The target was UDP-4-amino-4,6-dideoxy-N-acetyl-beta-L-altrosamine N-acetyltransferase from Bacillota.

Target sequence: MEGTGNYKLTNILEKHEKILLSWRNSDHVSKYMFSESVITEEAHHRWFQNLIKGSGIIGKVLLFNEKPIGFVNFSNIEPKHNKCHWGFYIGEGDAPRGSGTIMGLLALSCIFEEYLLRKLCTEVLDFNNISINYHQKLGFVEEGRLKKHIYKNNSFHDVIVMALFNEDWSRNKEQKFIEWREKYGGANNY

Starting binder sequence: MTKEELLKFLQERYEAVQKFLKGELTNEEWEKIKERLDSEQNDSLSSEEKSTYKEYVAYLLAQMK

This is the structural model for those sequences.
């Protein structure tokens, strides 16, 4: 996509294992995760090997000027219903403004255009207003609310169930990229 | 690209994706197929054909089980 030149999604590689663990266990990533546990090296290694060596599993790394800064995972893939879930984060604390948004736009282009996905699903903790707003701006709509579904931080929390359909993404994607370029393009992309 | 060629192209991609997601293609096999299909698509679609492509994607996805 023109105007996103310093950003690209690449396939996840063996060399990314340690940085993904470090990001996942960092405070700015982990505080919004469903699990409260620190991820051990052994648990991460098993997960990572399945991600790399598995079939039908999609993980991508966001690069900014060739440097890894973020991660996107497509999971719970159901070929029969042509739907899946995603999860993601910006791992580097000093990533340029707008990195999270362009990561989402590139990932949505990937899953909807390269993989022809019909429906992309996500689940967001009720206190994660940044993520709720992020998904709404990308065009996700709420499909449900699971009451007091997850125990975290000494309290039970609702889970907001959201989805985005290929047809809606395809209709709106060009405008989303234009808006990103107008807000963040140039100065923030170095 | 004719309408029929575009539908055939989309069906080929869909079938390859389904094989990959079902575990019937390795990541390497899928990447080779994707690169070929992406190259063919980039060579074939004008801006006007992008609207037609979108219609065919919607049609194809509506026919899935």

All structures and binding outcomes below were predicted by computation, not measured.

## Mutant 1: Gln18Leu

Gln18, in the binder's first helix, grazed target Pro79 and Asn82. The predicted outcome of Gln18Leu was a loss of affinity, and the starting sequence remained the working design. No reliable pose emerged, and the faint original contacts did not explain the loss.

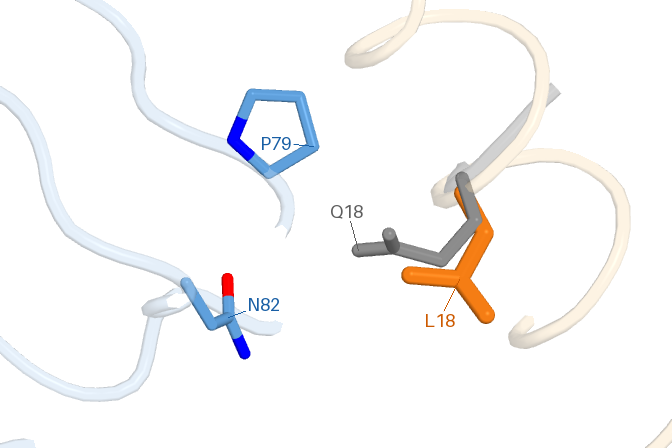
Gln18Leu near target Pro79 and Asn82, with the old side chain gray, the new one orange and target residues blue. These views use one predicted model apiece and draw its polar contacts as dashes; some don't hold up in repeat predictions, and the text doesn't count them.

## Mutant 2: Arg13Met/Glu31Ser/Met64Arg

Binder Arg13 hydrogen-bonded to the backbone of target Glu114 and lay against Glu114 and Leu116. Binder Glu31 hydrogen-bonded to target Asn11, and Met64 rested on target Asn82. In short, much worse binding was predicted, and the mutant was dropped. It could not be placed with confidence. Lost hydrogen bonds were a plausible cause, but no replacement was isolated.

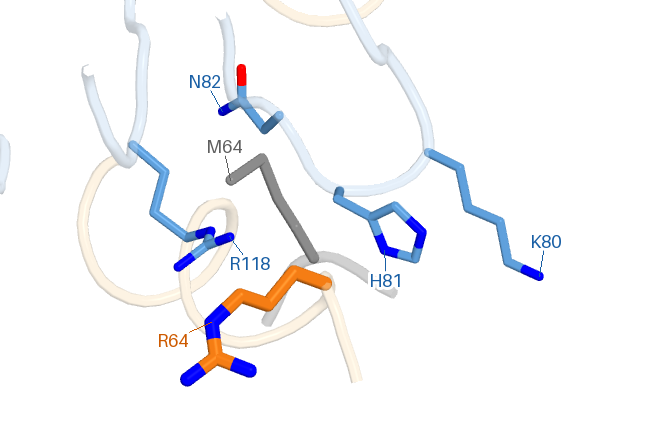
Met64Arg with target Lys80, His81, Asn82 and Arg118.

## Mutant 3: Ala58Pro

Ala58, in the binder's third helix, had no consistent target contact. The change seemed to do nothing to predicted binding and was not kept. Proline met target Glu167 and binder Lys54 formed a salt bridge with target Glu113, perhaps offsetting contacts lost at target Ser55, Glu114 and Asn82.

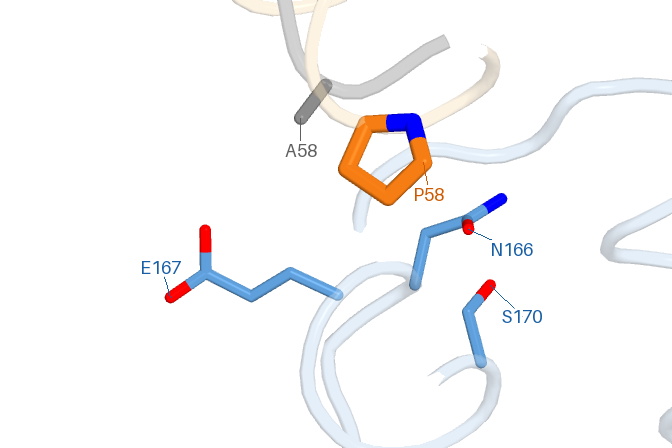
Ala58Pro with target Asn166, Glu167 and Ser170.

## Mutant 4: Leu60Phe

Leu60, also in the binder's third helix, made no lasting contact with the target. The mutant behaved as a greatly improved binder in the prediction and became the working design. Phenylalanine only brushed target Leu116, but binder Asn27 gained hydrogen bonds to the backbone of target Leu51 and Gly54, and binder Gln18 settled against target Pro79. The ring may have acted indirectly, by adjusting how the binder's helices sat together.

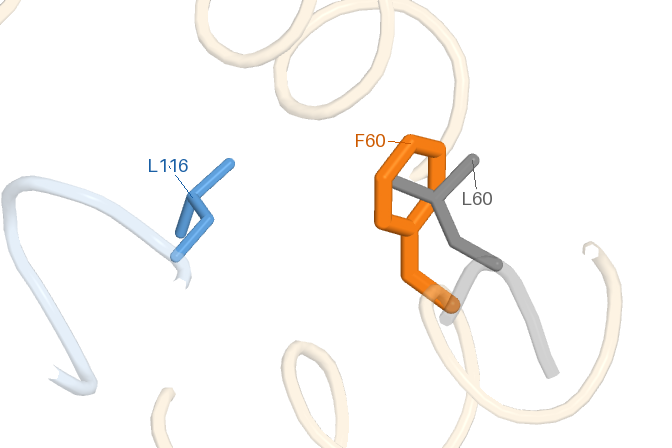
Leu60Phe with target Leu116.

## Mutant 5: Lys22Asn/Ala58Val/Leu61Met

In the working design, Lys22 lay against target Pro79, Ala58 against Glu167 and Leu61 against Asn166. The predicted outcome was a large loss of affinity, and the replacements were discarded. Asparagine kept the Pro79 contact, valine grazed target Ser170, and methionine spread across target Leu116, Arg118 and Asn166. Binder Asn27 lost its new hydrogen bonds, suggesting that extra bulk on the third helix shifted the binder.

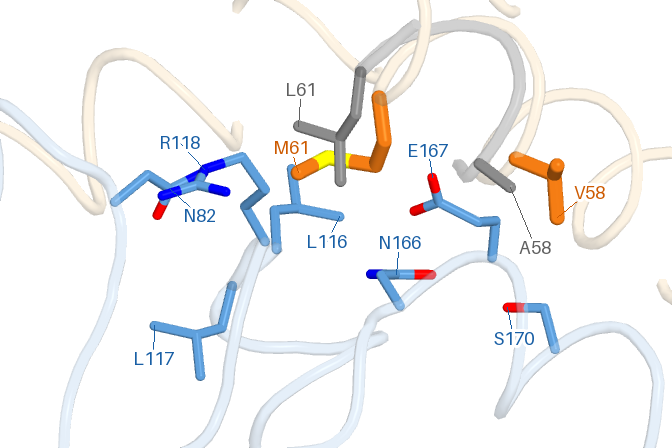
Leu61Met and Ala58Val with target Leu116, Arg118, Asn166, Glu167 and Ser170.

## Mutant 6: Leu21Phe

Leu21, in the binder's first helix, contacted target Ile77 and Pro79. Briefly, better binding was predicted, and Leu21Phe was carried forward. The ring kept those contacts and also reached target Tyr115 and Leu117, probably filling this hydrophobic pocket more completely.

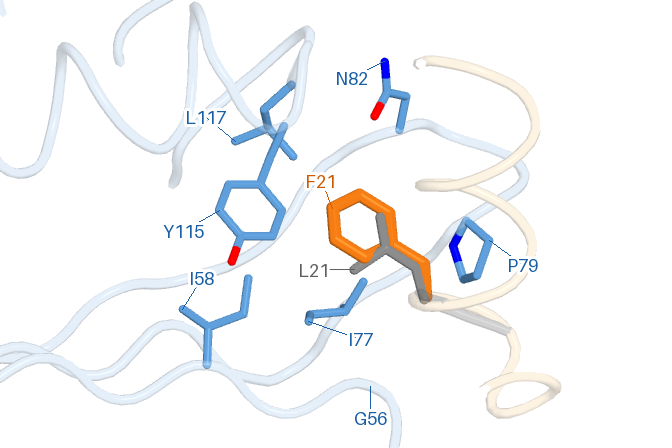
Leu21Phe with target Ile77, Pro79, Tyr115 and Leu117.

## Mutant 7: Phe20Tyr/Ser51Lys/Val57Ile

Binder Phe20 lay against target Gly56, Ile58 and Tyr115. Binder Ser51 had no regular partner, and Val57 touched target Leu116. The change seemed to help predicted binding, and all three replacements entered the working design. Tyrosine retained the Ile58 and Tyr115 contacts, and lysine stayed clear of the target. Isoleucine additionally reached target Glu113, which gained a salt bridge with binder Lys54 but lost its hydrogen bond with binder Tyr53. Closer packing may have contributed, although the individual effects were not separated.

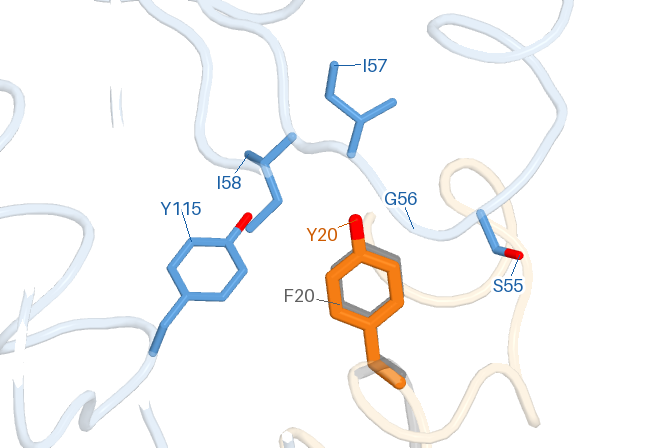
Phe20Tyr with target Gly56, Ile58 and Tyr115.

## Mutant 8: Arg13Ile/Tyr20Leu/Phe21Val

Binder Arg13 held the backbone of target Glu114, while Tyr20 and Phe21 covered the hydrophobic patch around target Tyr115. The mutant behaved as a severely compromised binder in the prediction and was rejected. No dependable pose was found, plausibly because a hydrogen-bond donor and both rings were removed together.

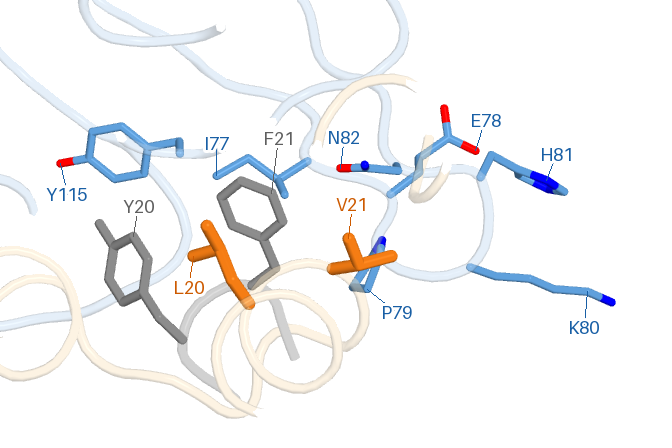
Phe21Val and Tyr20Leu laid onto the earlier design's pose, with target Ile77, Pro79 and Tyr115.

## Mutant 9: Ser47Glu

Ser47, in the binder's third helix, had no stable target contact. The predicted outcome was essentially unchanged affinity, and serine was retained. Glutamate also stayed off the interface, so its charge probably mattered little.

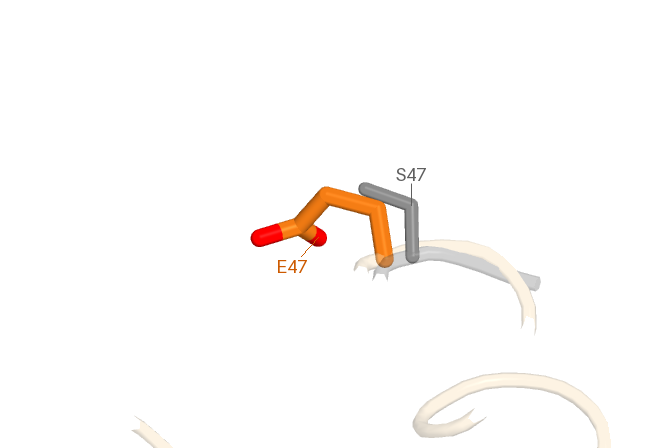
Ser47Glu, with no target residue close enough to draw.

## Mutant 10: Glu15Asp

Glu15, in the binder's first helix, did not consistently touch the target. In short, little change in binding was predicted, and the replacement was not adopted. Aspartate preserved the charge and likewise found no partner.

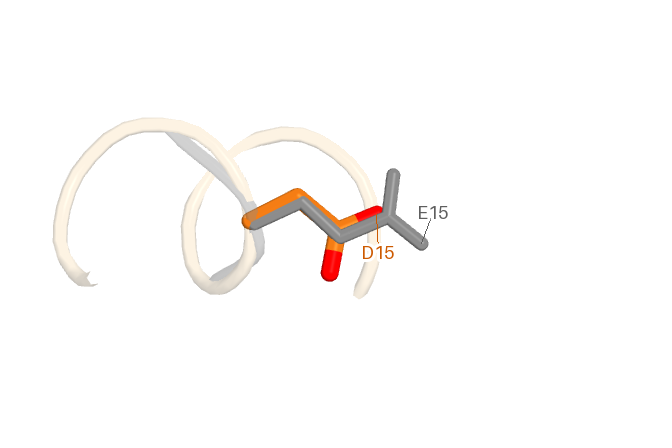
Glu15Asp, with no target residue within drawing range.

## Mutant 11: Lys65Gln

Lys65, the binder's last residue, had no regular target partner. The change seemed to leave predicted binding about the same and was not kept. Glutamine brushed target Arg118, probably too lightly to matter, and binder Tyr14 lost contact with target Leu116 at no evident cost.

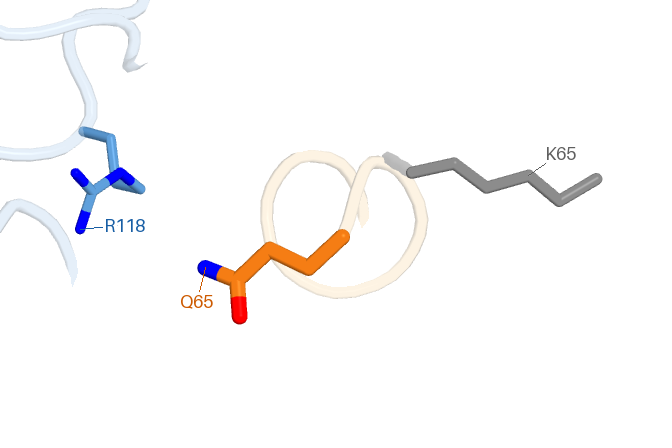
Lys65Gln with target Arg118.

## Mutant 12: Lys22Asn/Glu35Asp/Glu49Asp

Binder Lys22 rested on target Pro79, whereas Glu35 and Glu49 lay off the interface. In the prediction, the mutant behaved much like the working design, which was retained. Asparagine still touched Pro79, and neither aspartate engaged the target. This tolerance suggested that the loss in mutant 5 arose at binder position 58, 61 or both.

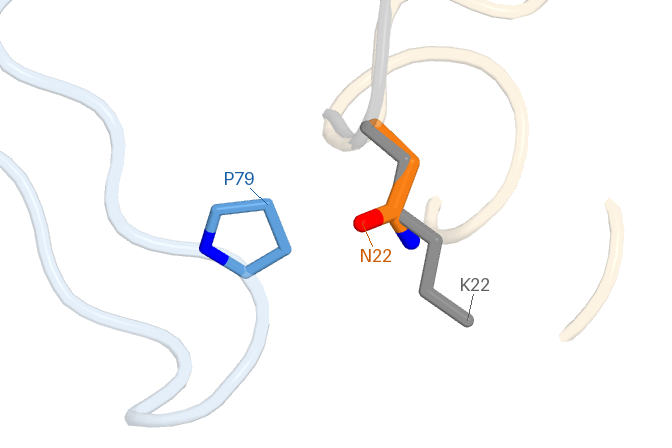
Lys22Asn with target Pro79.

## Mutant 13: Ile57Thr

Ile57, in the binder's third helix, sat against target Glu113 and Leu116. The predicted outcome was a large loss of affinity, so isoleucine stayed. Threonine only grazed target Phe112, Leu116 and Asn166, and binder Asn27 lost its hydrogen bond to target Gly54 while gaining one to Ile52. A small polar side chain probably covered Leu116 poorly.

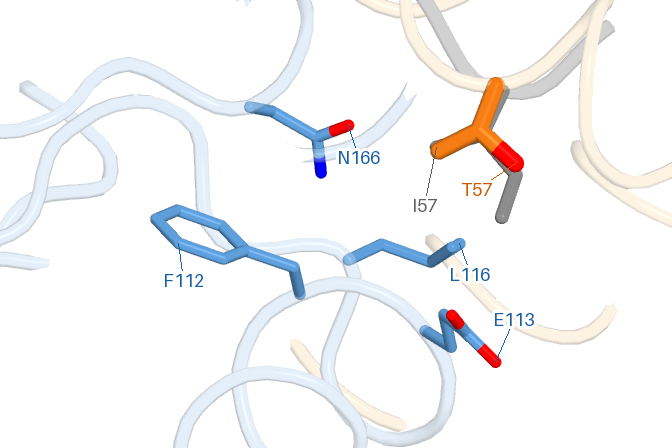
Ile57Thr with target Phe112, Glu113, Leu116 and Asn166.

## Mutant 14: Tyr20Val

Binder Tyr20 lay against target Ile58 and Tyr115. Briefly, worse binding was predicted, and the mutant was set aside. Valine lost Ile58 and scarcely reached Tyr115. It was apparently too short for a surface that both phenylalanine and tyrosine had spanned.

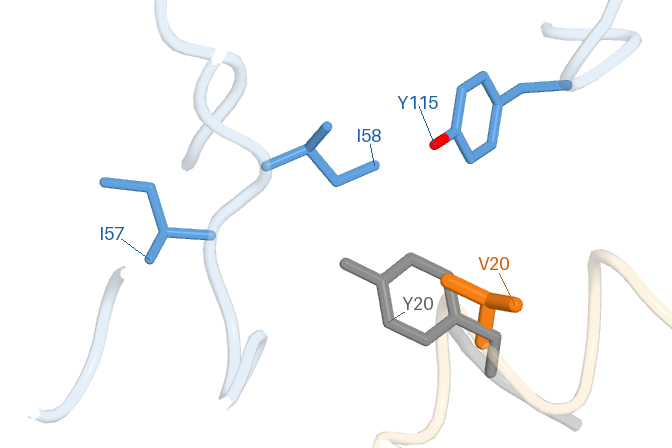
Tyr20Val with target Ile57, Ile58 and Tyr115.

## Mutant 15: Tyr14Thr/Val17Ile/Lys22Leu

Along the binder's first helix, Tyr14 contacted target Leu116, Val17 contacted Tyr115 and Lys22 contacted Pro79. The change seemed to hurt predicted binding badly and was discarded. Threonine made only slight contact with Leu116, isoleucine touched both Tyr115 and Leu116, and leucine stayed on Pro79. Binder Leu10 and Arg13 left Leu116, and Arg13 lost its hydrogen bond to target Glu114. The replacements together may have displaced the helix.

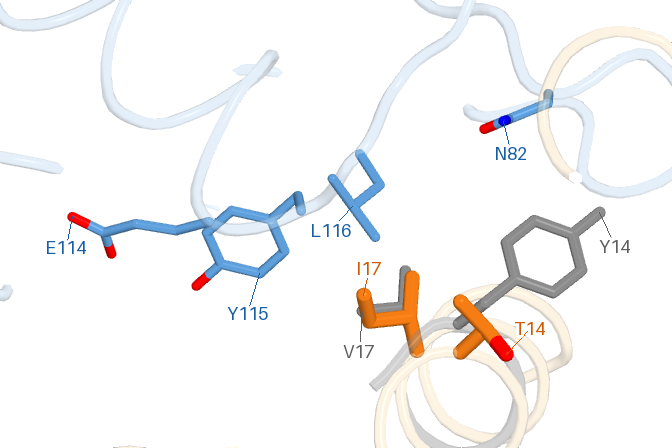
Val17Ile and Tyr14Thr with target Glu114, Tyr115 and Leu116.

## Mutant 16: Ile57Arg

Binder Ile57 rested on target Glu113 and Leu116. The mutant behaved as a compromised binder in the prediction and was not kept. Arginine preserved both contacts and hydrogen-bonded to target Ser170, but binder Asn27 traded its bonds with target Leu51 and Gly54 for one with Ile52. Its long aliphatic stem may explain why it fared less badly than threonine, while its charged tip may have unsettled the fit.

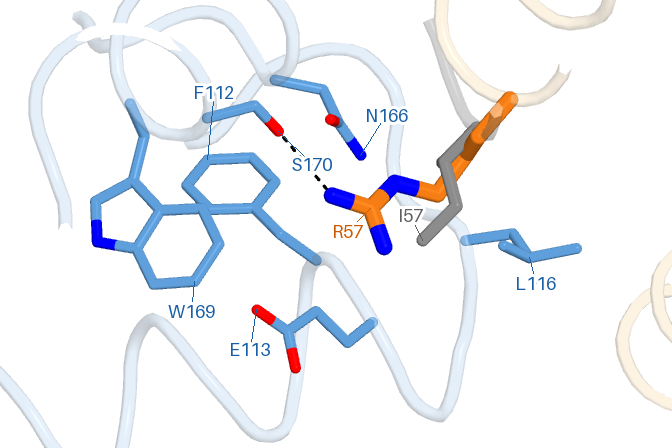
Ile57Arg with target Glu113, Leu116 and Ser170.

## Mutant 17: Arg13Met/Ala58Leu/Leu61Val

Binder Arg13 hydrogen-bonded to the backbone of target Glu114. Binder Ala58 touched target Glu167, and Leu61 touched Leu116 and Asn166. The predicted outcome was a large loss of affinity, and the working design stood. No credible pose was obtained, as in every mutant lacking Arg13. This implicated the arginine, although it was never replaced alone.

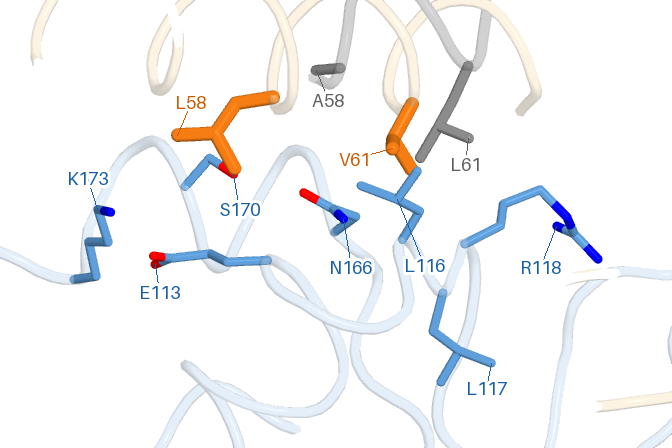
Leu61Val and Ala58Leu with target Leu116, Asn166 and Ser170.

## Final design

The best design was mutant 7, carrying Phe20Tyr/Leu21Phe/Ser51Lys/Val57Ile/Leu60Phe. It was predicted to bind far better than the starting binder, with a confidently modelled interface.

Final sequence: MTKEELLKFLQERYEAVQKYFKGELTNEEWEKIKERLDSEQNDSLSSEEKKTYKEYIAYFLAQMK

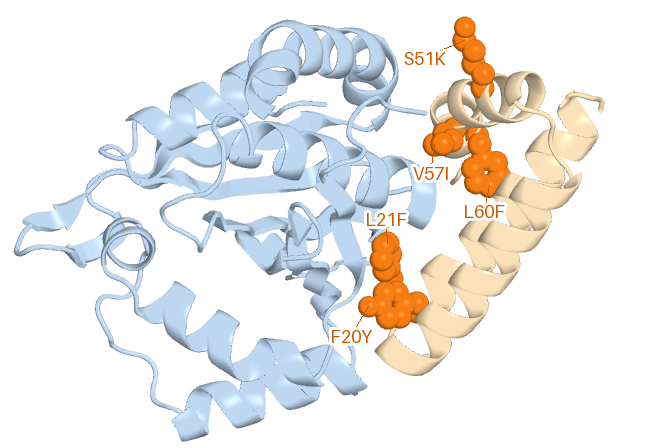
The final complex, with the target pale blue, the binder pale orange and side chains that differ from the start as orange spheres.

## What the predictions favored

The interface centered on the target loop and helix end from Glu113 to Leu117. The predictions favored aromatic rings at binder positions 20 and 21, covering target Ile58, Ile77, Pro79, Tyr115 and Leu117, with binder Val17 and Trp30 also against Tyr115. Around target Leu116, they favored hydrophobic isoleucine at binder position 57, supported by Leu10, Tyr14 and Leu61. Phenylalanine at binder position 60 gave the largest predicted gain despite little direct contact.

Polar contacts surrounded this core. Binder Arg13 and Asn27 hydrogen-bonded to the target backbone, and binder Glu31, Lys34 and Lys54 formed salt bridges with target Lys60, Glu114 and Glu113, respectively. Of these binder residues, only Arg13 and Glu31 were ever replaced, and only in combination.

The predictions disfavored a small side chain at binder position 20, polar or charged ones at 57, and leucine at 18. Less certainly, they argued against removing Arg13, shrinking Phe21, or altering positions 14 and 17 or 58 and 61 together. The replacements at binder positions 15, 35, 47, 49 and 65, and asparagine at 22, were tolerated but offered no predicted gain.